The target is a putative pre-16S rRNA nuclease from Albidiferax ferrireducens.

Target sequence: MPLPLQPMPEPLIKPLADAAPGENPVHVAANLQTFLALDFGLKRTGFAVGNRLLRTAQPQGTIAAEGDARFVKIALQLKEWQPDALVVGVPFHPDGAAHENTLRARRFARQLQGRFKLPVFEVDERYTTTEALGRGARDADAMAACIILEQFLRSI

Starting minibinder sequence: MSEEEREEIREKIEYERALIRRINLEIARLRASGGSPGDRGLIARLEKLRAVSRREIARLRRRLAQ

Here is the predicted structure of the unmutated complex.
């Protein structure tokens, strides 16, 4: 029995609200250089900042807030760092099926775009490599955001 | 703390030093290329990232001294 033709894999990065039907390659405009990534959690959101020229990121901290208070604290970080775009990690089941935290992370990404009017990119967390910088990390939530951002930066 | 933990801290310090060297190279390239207003903004954000790495090195050195 001949092997079936493999479909092209899903892009690891999706532009929020800019995705069009039939548009396969992720396009990140060249003028976007500084990025702030967020690792959404219900009570804690880790964040990291990185630069396209360096293709690496630095963990910055954790926002321990919920609801509207979380967005107020995010706004303070956006004022401090003036990123050109935001990056949000999106978790899935290993087989690619969505679960409750998938839906929460996607909603969070839509809220970021609506509130802050910045480009928002989603990163599939199934393809993040977690081992290289994890040991002895001062802030695990911030480090998770850093790993997400480094995957994003390597893919663009 | 264990010697394994001390070696991990030393590796993290070397990682941060390498990152500072890369940041310094990029700042130098941007300054040499004419210093447009966009380049000055990018240099400023690179300088902030460098400061984060410098602070992390200082923190890690204090841990080794304890």
């Amino acid at each position: 029995m001949p092997l079936p033709l493999q479909p092209m894999p899903e892009p690891l990065i999706k532009p929020l609200a800019d995705a069009a039907p039939g548009e396969n390659p992720v396009h990140v405009a060249a003028n976007l250089q500084t990025f702030l990534a967020l690792d959404f959690g219900l009570k804690r959101t880790g964040f990291a900042v990185g630069n396209r020229l360096l293709r690496t990121a630095q963990p910055q901290g954790t926002i321990a807030a919920e609801g509207d208070a979380r967005f107020v604290k995010i706004a303070l970080q956006l004022k401090e760092w003036q990123p050109d775009a935001l990056v949000v990690g999106v978790p899935f089941h290993p087989d690619g099926a969505a679960h409750e935290n998938t839906l929460r992370a996607r909603r969070f990404a839509r809220q970021l775009q609506g509130r802050f009017k910045l480009p928002v990119f989603e990163v599939d967390e199934r393809y993040t490599t977690t081992e290289a910088l994890g040991r002895g990390a001062r802030d695990a939530d911030a480090m998770a955001a850093c790993i997400i951002l480094e995957q994003f930066l390597r893919s663009i | 703390m264990s010697e394994e933990e001390r070696e991990e801290i030393r590796e993290k310090i070397e990682y941060e030093r390498a990152l500072i060297r890369r940041i310094n190279l990029e700042i130098a390239r941007l300054r040499a290329s004419g210093g447009s207003p966009g380049d000055r903004g990018l240099i400023a954000r690179l300088e902030k990232l460098r400061a984060v790495s410098r602070r992390e090195i200082a923190r890690l050195r204090r841990r080794l001294a304890q």

All structures and binding effects here come from computation, not measurement.

The starting design is the first parent, the best design so far. Its L42 rests against target L53, and its S53 hydrogen-bonds to target Q58. Is there any binding penalty from L42Y+S53A? Yes, a large one is predicted. The mutant cannot be placed reliably on the target, so no contacts explain the loss.

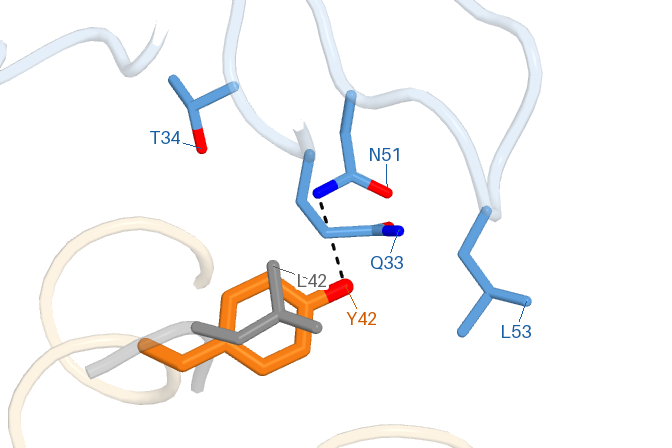
L42Y near target T34, N51 and L53, with the old side chain gray, the new one orange and target residues blue. Each close-up shows one of several predicted models, with close polar atoms joined by dashes; the text goes by what most predictions agree on, which may be fewer bonds.

Binder L19 touches target T56 and Q58, while binder K48 forms a salt bridge with target E80 and leans on W81. What does L19Y+K48M do to binding? It severely impairs predicted binding. No dependable complex emerges, though uncharged methionine cannot keep the salt bridge, which may contribute.

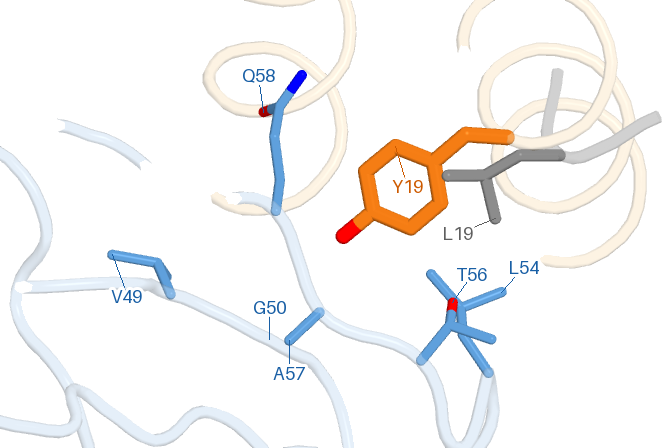
L19Y beside target L54, T56 and Q58.

Binder R22 lies against target L54 and hydrogen-bonds to its backbone; binder E56 has no stable partner. If R22Y+E56D is introduced, is binding predicted to drop? Yes, sharply. The binder's position becomes uncertain, leaving the cause open.

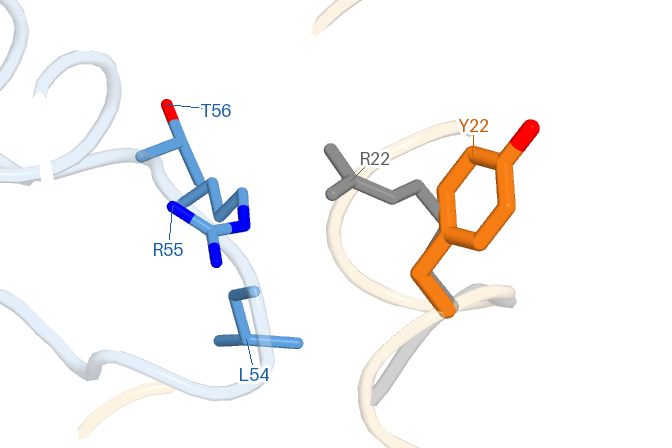
R22Y overlaid on the parent's pose, near target L54, R55 and T56.

Binder Y15 hydrogen-bonds to target T56, binder L19 touches target T56 and Q58, and binder R45 hydrogen-bonds to target T34. Is Y15Q+L19T+R45W affinity-enhancing, affinity-reducing or affinity-neutral? It is modelled as affinity-reducing. W45 spreads over target T34, V49, G50, N51 and W81 and bonds to the W81 backbone, but Q15 loses its hold and T19 only grazes target Q58. Losses along the binder's first helix may outweigh the tryptophan's added packing.

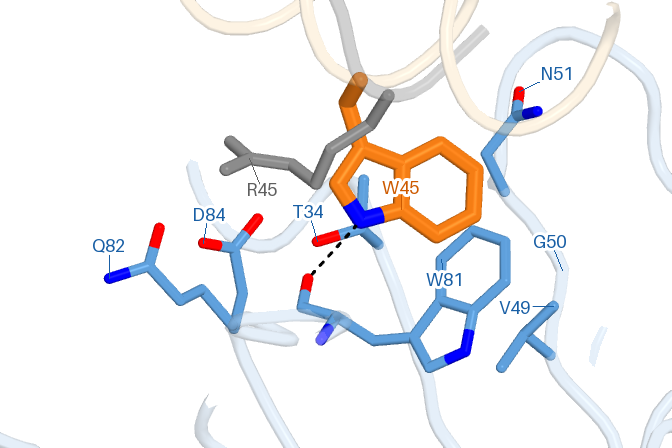
R45W among target T34, V49, G50, N51 and W81.

Binder E4 has no regular contact, R22 holds target L54, and binder V52 sits against target Q58 and W81. Which way does binding move with E4N+R22Y+V52K? Steeply downward, by prediction, with no trustworthy bound structure. R22Y again accompanies a loss, but is not tested alone.

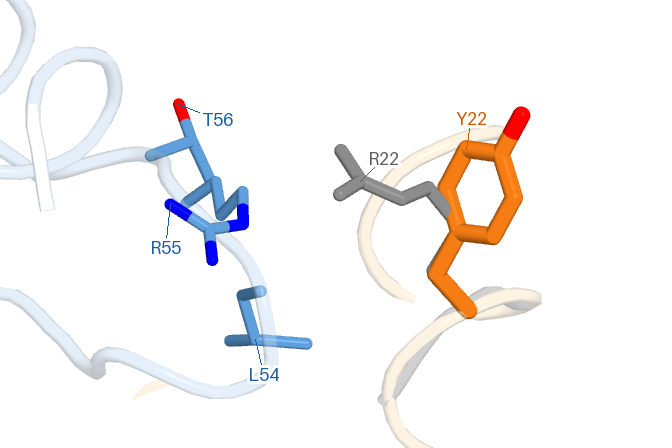
R22Y superimposed on the parent's pose, beside target L54, R55 and T56.

Binder L42 meets target L53, and binder V52 meets target Q58 and W81. Can you order L42M+V52H without worrying about losing binding? No, binding is expected to fall greatly. Both changes alter nonpolar contacts on the second helix, but the complex is too uncertain to blame either.

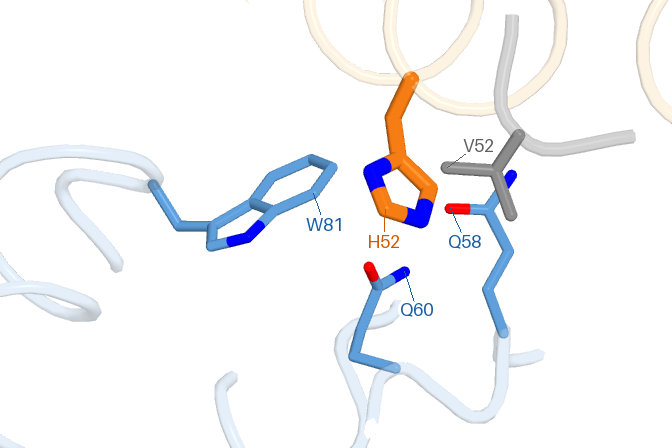
V52H near target Q58, Q60 and W81.

Binder R22 bonds to target L54, binder A44 has no lasting contact, and binder R59 lies against the like-charged target R138. Does R22I+A44R+R59E carry a binding penalty? Yes, a heavy predicted one. Glutamate might seem a good partner for R138, yet no reliable arrangement appears to support that pairing.

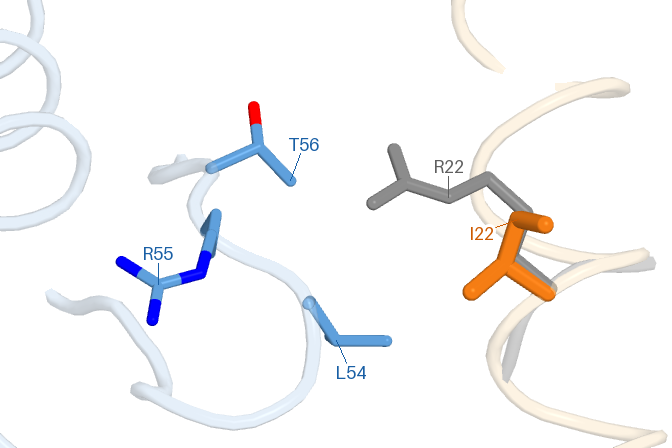
R22I laid onto the parent's pose, near target L54, R55 and T56.

With binder R22 on target L54 and binder R59 on target R138, what does R22W+R59Y do to binding? It greatly weakens computed binding. Trading both arginines for aromatic rings leaves the binder without a clear position, and the reason is unresolved.

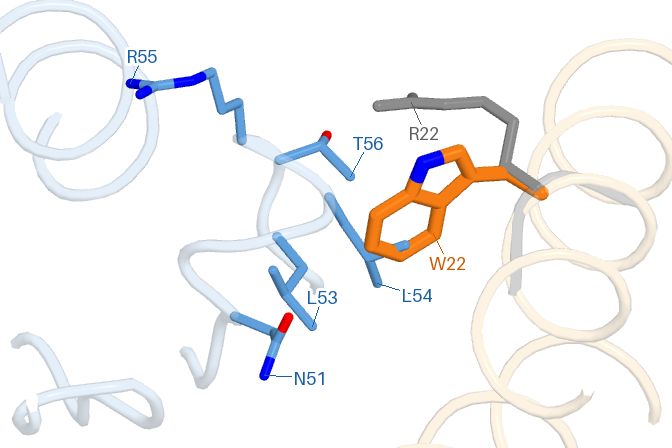
R22W on the parent's pose, near target L53, L54 and T56.

Binder L42 touches target L53. Binder L49 and V52 both contact target Q58 and W81, and L49 also reaches target V49 and bonds to Q58 through its own backbone. Assuming L42I+L49P+V52I is made, is binding predicted to drop? Yes, drastically, with no credible complex. Proline lacks a backbone NH and may distort the second helix in the middle of the interface.

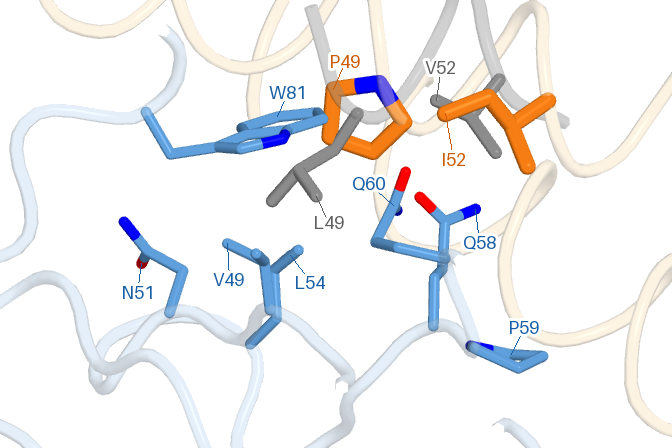
L49P+V52I near target V49, Q58 and W81.

Binder I23 leans on target L54, and binder S53 hydrogen-bonds to target Q58. In which direction does I23L+S53F shift binding? Far downward in the prediction. The placement is unreliable, but phenylalanine lacks serine's hydroxyl, as does the earlier alanine, so losing that bond may matter.

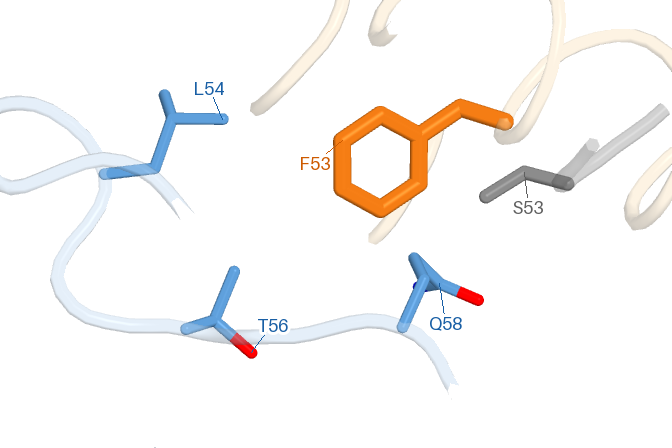
S53F beside target L54, T56 and Q58.

Binder E56 has no consistent partner, and R59 sits by target R138. Can you order E56V+R59L without risking binding? No, a large loss is predicted. Removing the like-charge pairing is not enough here, and no dependable structure shows why.

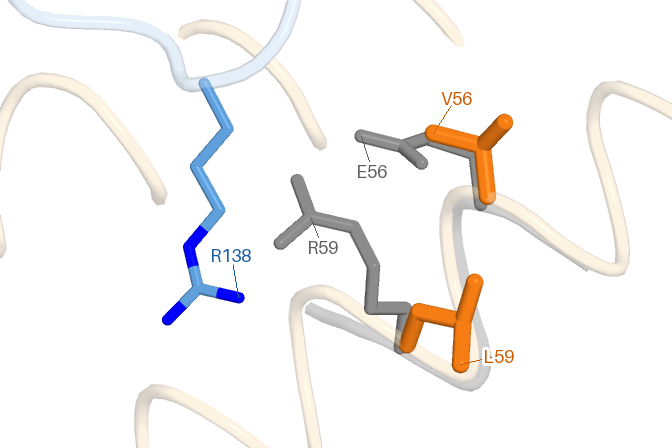
E56V+R59L near target R138.

Binder E8 grazes target R135, binder L42 contacts target L53, and binder E56 is unengaged. Any binding penalty from E8M+L42K+E56K? Yes, a severe one is computed, with no settled binding geometry. Every replacement of L42 so far accompanies a loss, hinting that leucine suits target L53, though none is isolated.

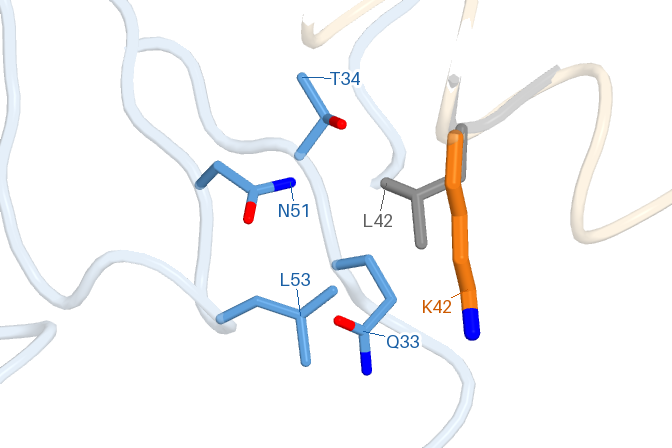
L42K overlaid on the parent's pose, near target T34, N51 and L53.

Binder K48 pairs with target E80 and touches W81, while binder R59 neighbours target R138. How does K48W+R59E affect binding? It strongly impairs modelled binding. The bound arrangement is uncertain, but as with K48M, losing the positive charge near target E80 is a possible factor.

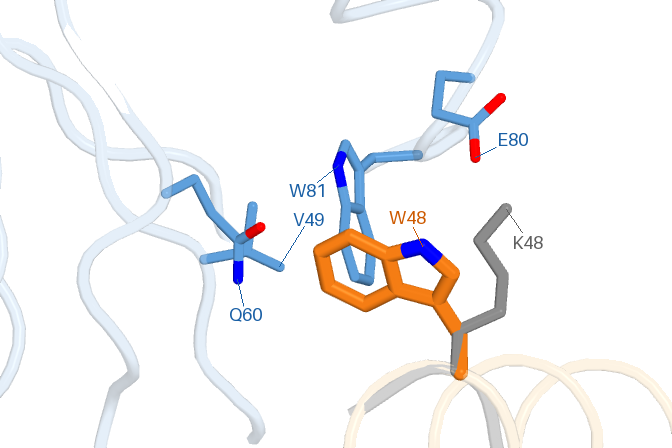
K48W placed on the parent's pose, near target Q60, E80 and W81.

Binder R22 touches and hydrogen-bonds to target L54, and binder E26 rests on target L53. If R22N+E26Q is introduced, is binding predicted to drop? No, it is predicted to stay about level, and the parent is kept. N22 still touches L54 and Q26 still touches L53, suggesting that the arginine's hydrogen bond is dispensable.

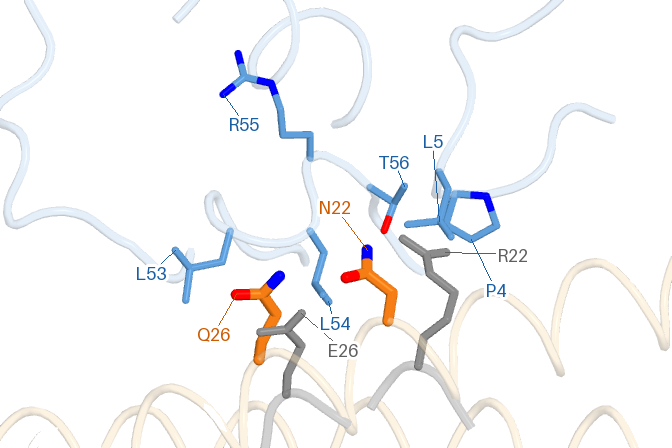
R22N+E26Q beside target L53, L54, R55 and T56.

Binder G41 has no stable contact, and L49 nestles against target V49, Q58 and W81. Is G41K+L49M affinity-enhancing, affinity-reducing or affinity-neutral? It is predicted to be affinity-enhancing, and this mutant becomes the parent. M49 keeps the backbone bond to target Q58 and contacts target G50, N51, L54, Q58 and W81, while K41 brushes target Q82 and D84. Flexible methionine may follow this surface better than branched leucine, though the two changes are not separated.

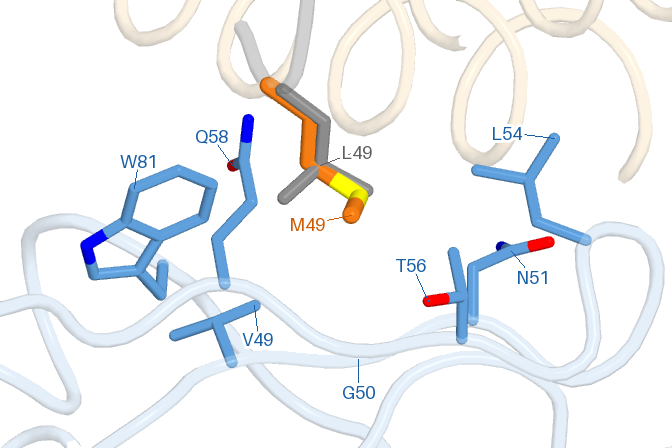
L49M among target G50, N51, L54, Q58 and W81.

In this parent, R45 touches target T34 and Q82 and bonds to the Q82 backbone, while binder E56 remains unengaged. Which way does R45F+E56F move binding? Upward: predicted binding improves, and both changes carry forward. F45 covers target T34, V49, G50 and W81, and F56 lies on target G136 and R138. Binder K41 and K48 gain bonds to the backbones of target Q82 and E80, respectively, although some packing elsewhere is lost. The rings probably bury more surface; W45 reaches the same patch, so its earlier loss may reflect its companion changes.

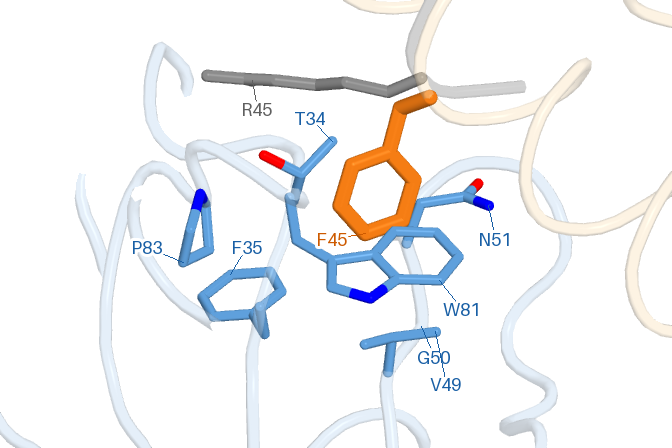
R45F among target T34, V49, G50 and W81.

Binder E16 skims target R135, binder K41 bonds to target Q82 and pairs with D84, and binder V52 contacts target Q58 and W81. Can you order E16Y+K41S+V52H without fear of losing binding? No, binding is expected to fall steeply, so the parent stays. Y16 only brushes target Q58 and P59, S41 has no lasting partner, and H52 bonds to target Q60 and touches W81. The lost salt bridge may contribute, as may binder F56 slipping off target R138.

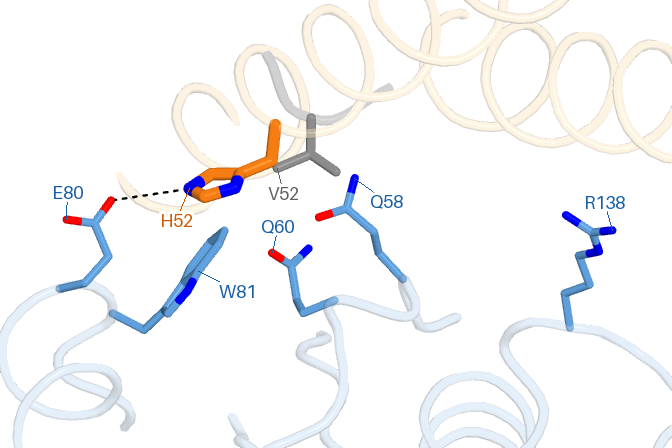
V52H near target Q58, Q60, W81 and R138.

Binder K12 lies along target G134, R135 and G136, binder E26 grazes target L53 and L54, and binder V52 still meets target Q58 and W81. Is there a binding penalty from K12A+E26G+V52S? None; a gain is predicted, and the mutant becomes the parent. S52 hydrogen-bonds to target Q60, while A12 and G26 make only glancing contact. Binder L19, L46 and M49 gain packing on target T56, N51 and G50, respectively, as binder K41 releases target Q82. Smaller side chains may let the helices settle differently, but no single change can be credited.

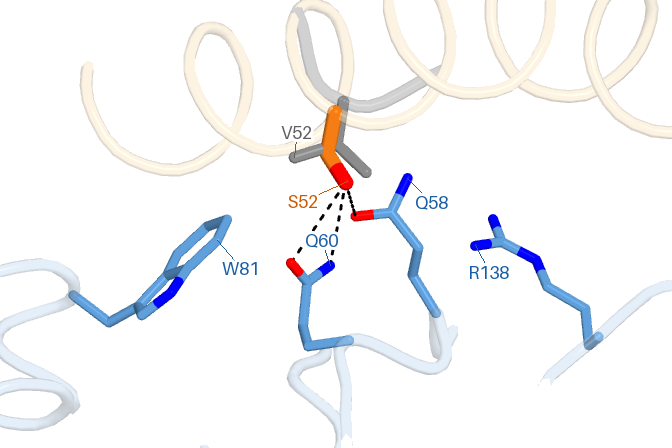
V52S beside target Q58, Q60 and W81.

The best design overall carries K12A+E26G+G41K+R45F+L49M+V52S+E56F. It is predicted to bind far better than the start, with a confidently modelled interface.

Final sequence: MSEEEREEIREAIEYERALIRRINLGIARLRASGGSPGDRKLIAFLEKMRASSRRFIARLRRRLAQ

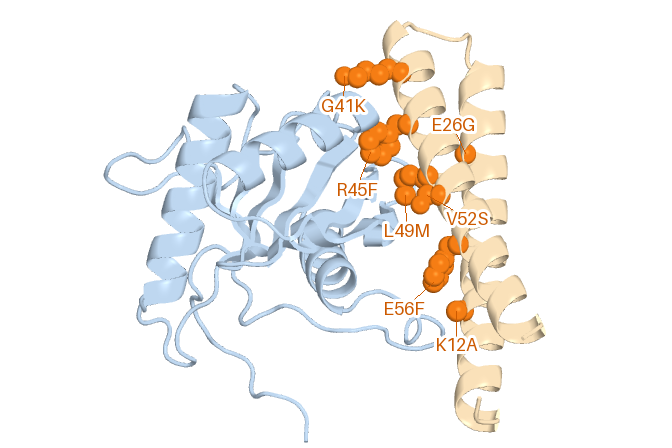
The whole final complex, with the target pale blue, the binder pale orange and side chains that differ from the start as orange spheres.

The predictions favor an interface carried mainly by the binder's second helix. At its centre are phenylalanine at 45, against target T34, V49, G50 and W81, and methionine at 49, against target G50, Q58 and W81. Further nonpolar contacts come from leucine at 42 on target L53, leucine at 46 on target N51, and phenylalanine at 56 on target A137 and R138. Small hydroxyl side chains at 52 and 53 bond to target Q60 and Q58, and lysines at 41 and 48 engage target D84 and E80. On the first helix, the predictions favor keeping Y15 and L19, which finish against target R135 and T56, while binder E16 pairs with target R138. Positions 12 and 26 tolerate small residues.

The predictions argue against proline at 49, removing the charge at 41 or 48, and replacing L42 or S53. Aromatic residues or isoleucine at 22, and histidine, lysine or isoleucine at 52, likewise appear only in mutants with much weaker predicted binding, as does every replacement of R59, despite its like-charged neighbour. Because every mutant combines changes, each of these preferences is an inference.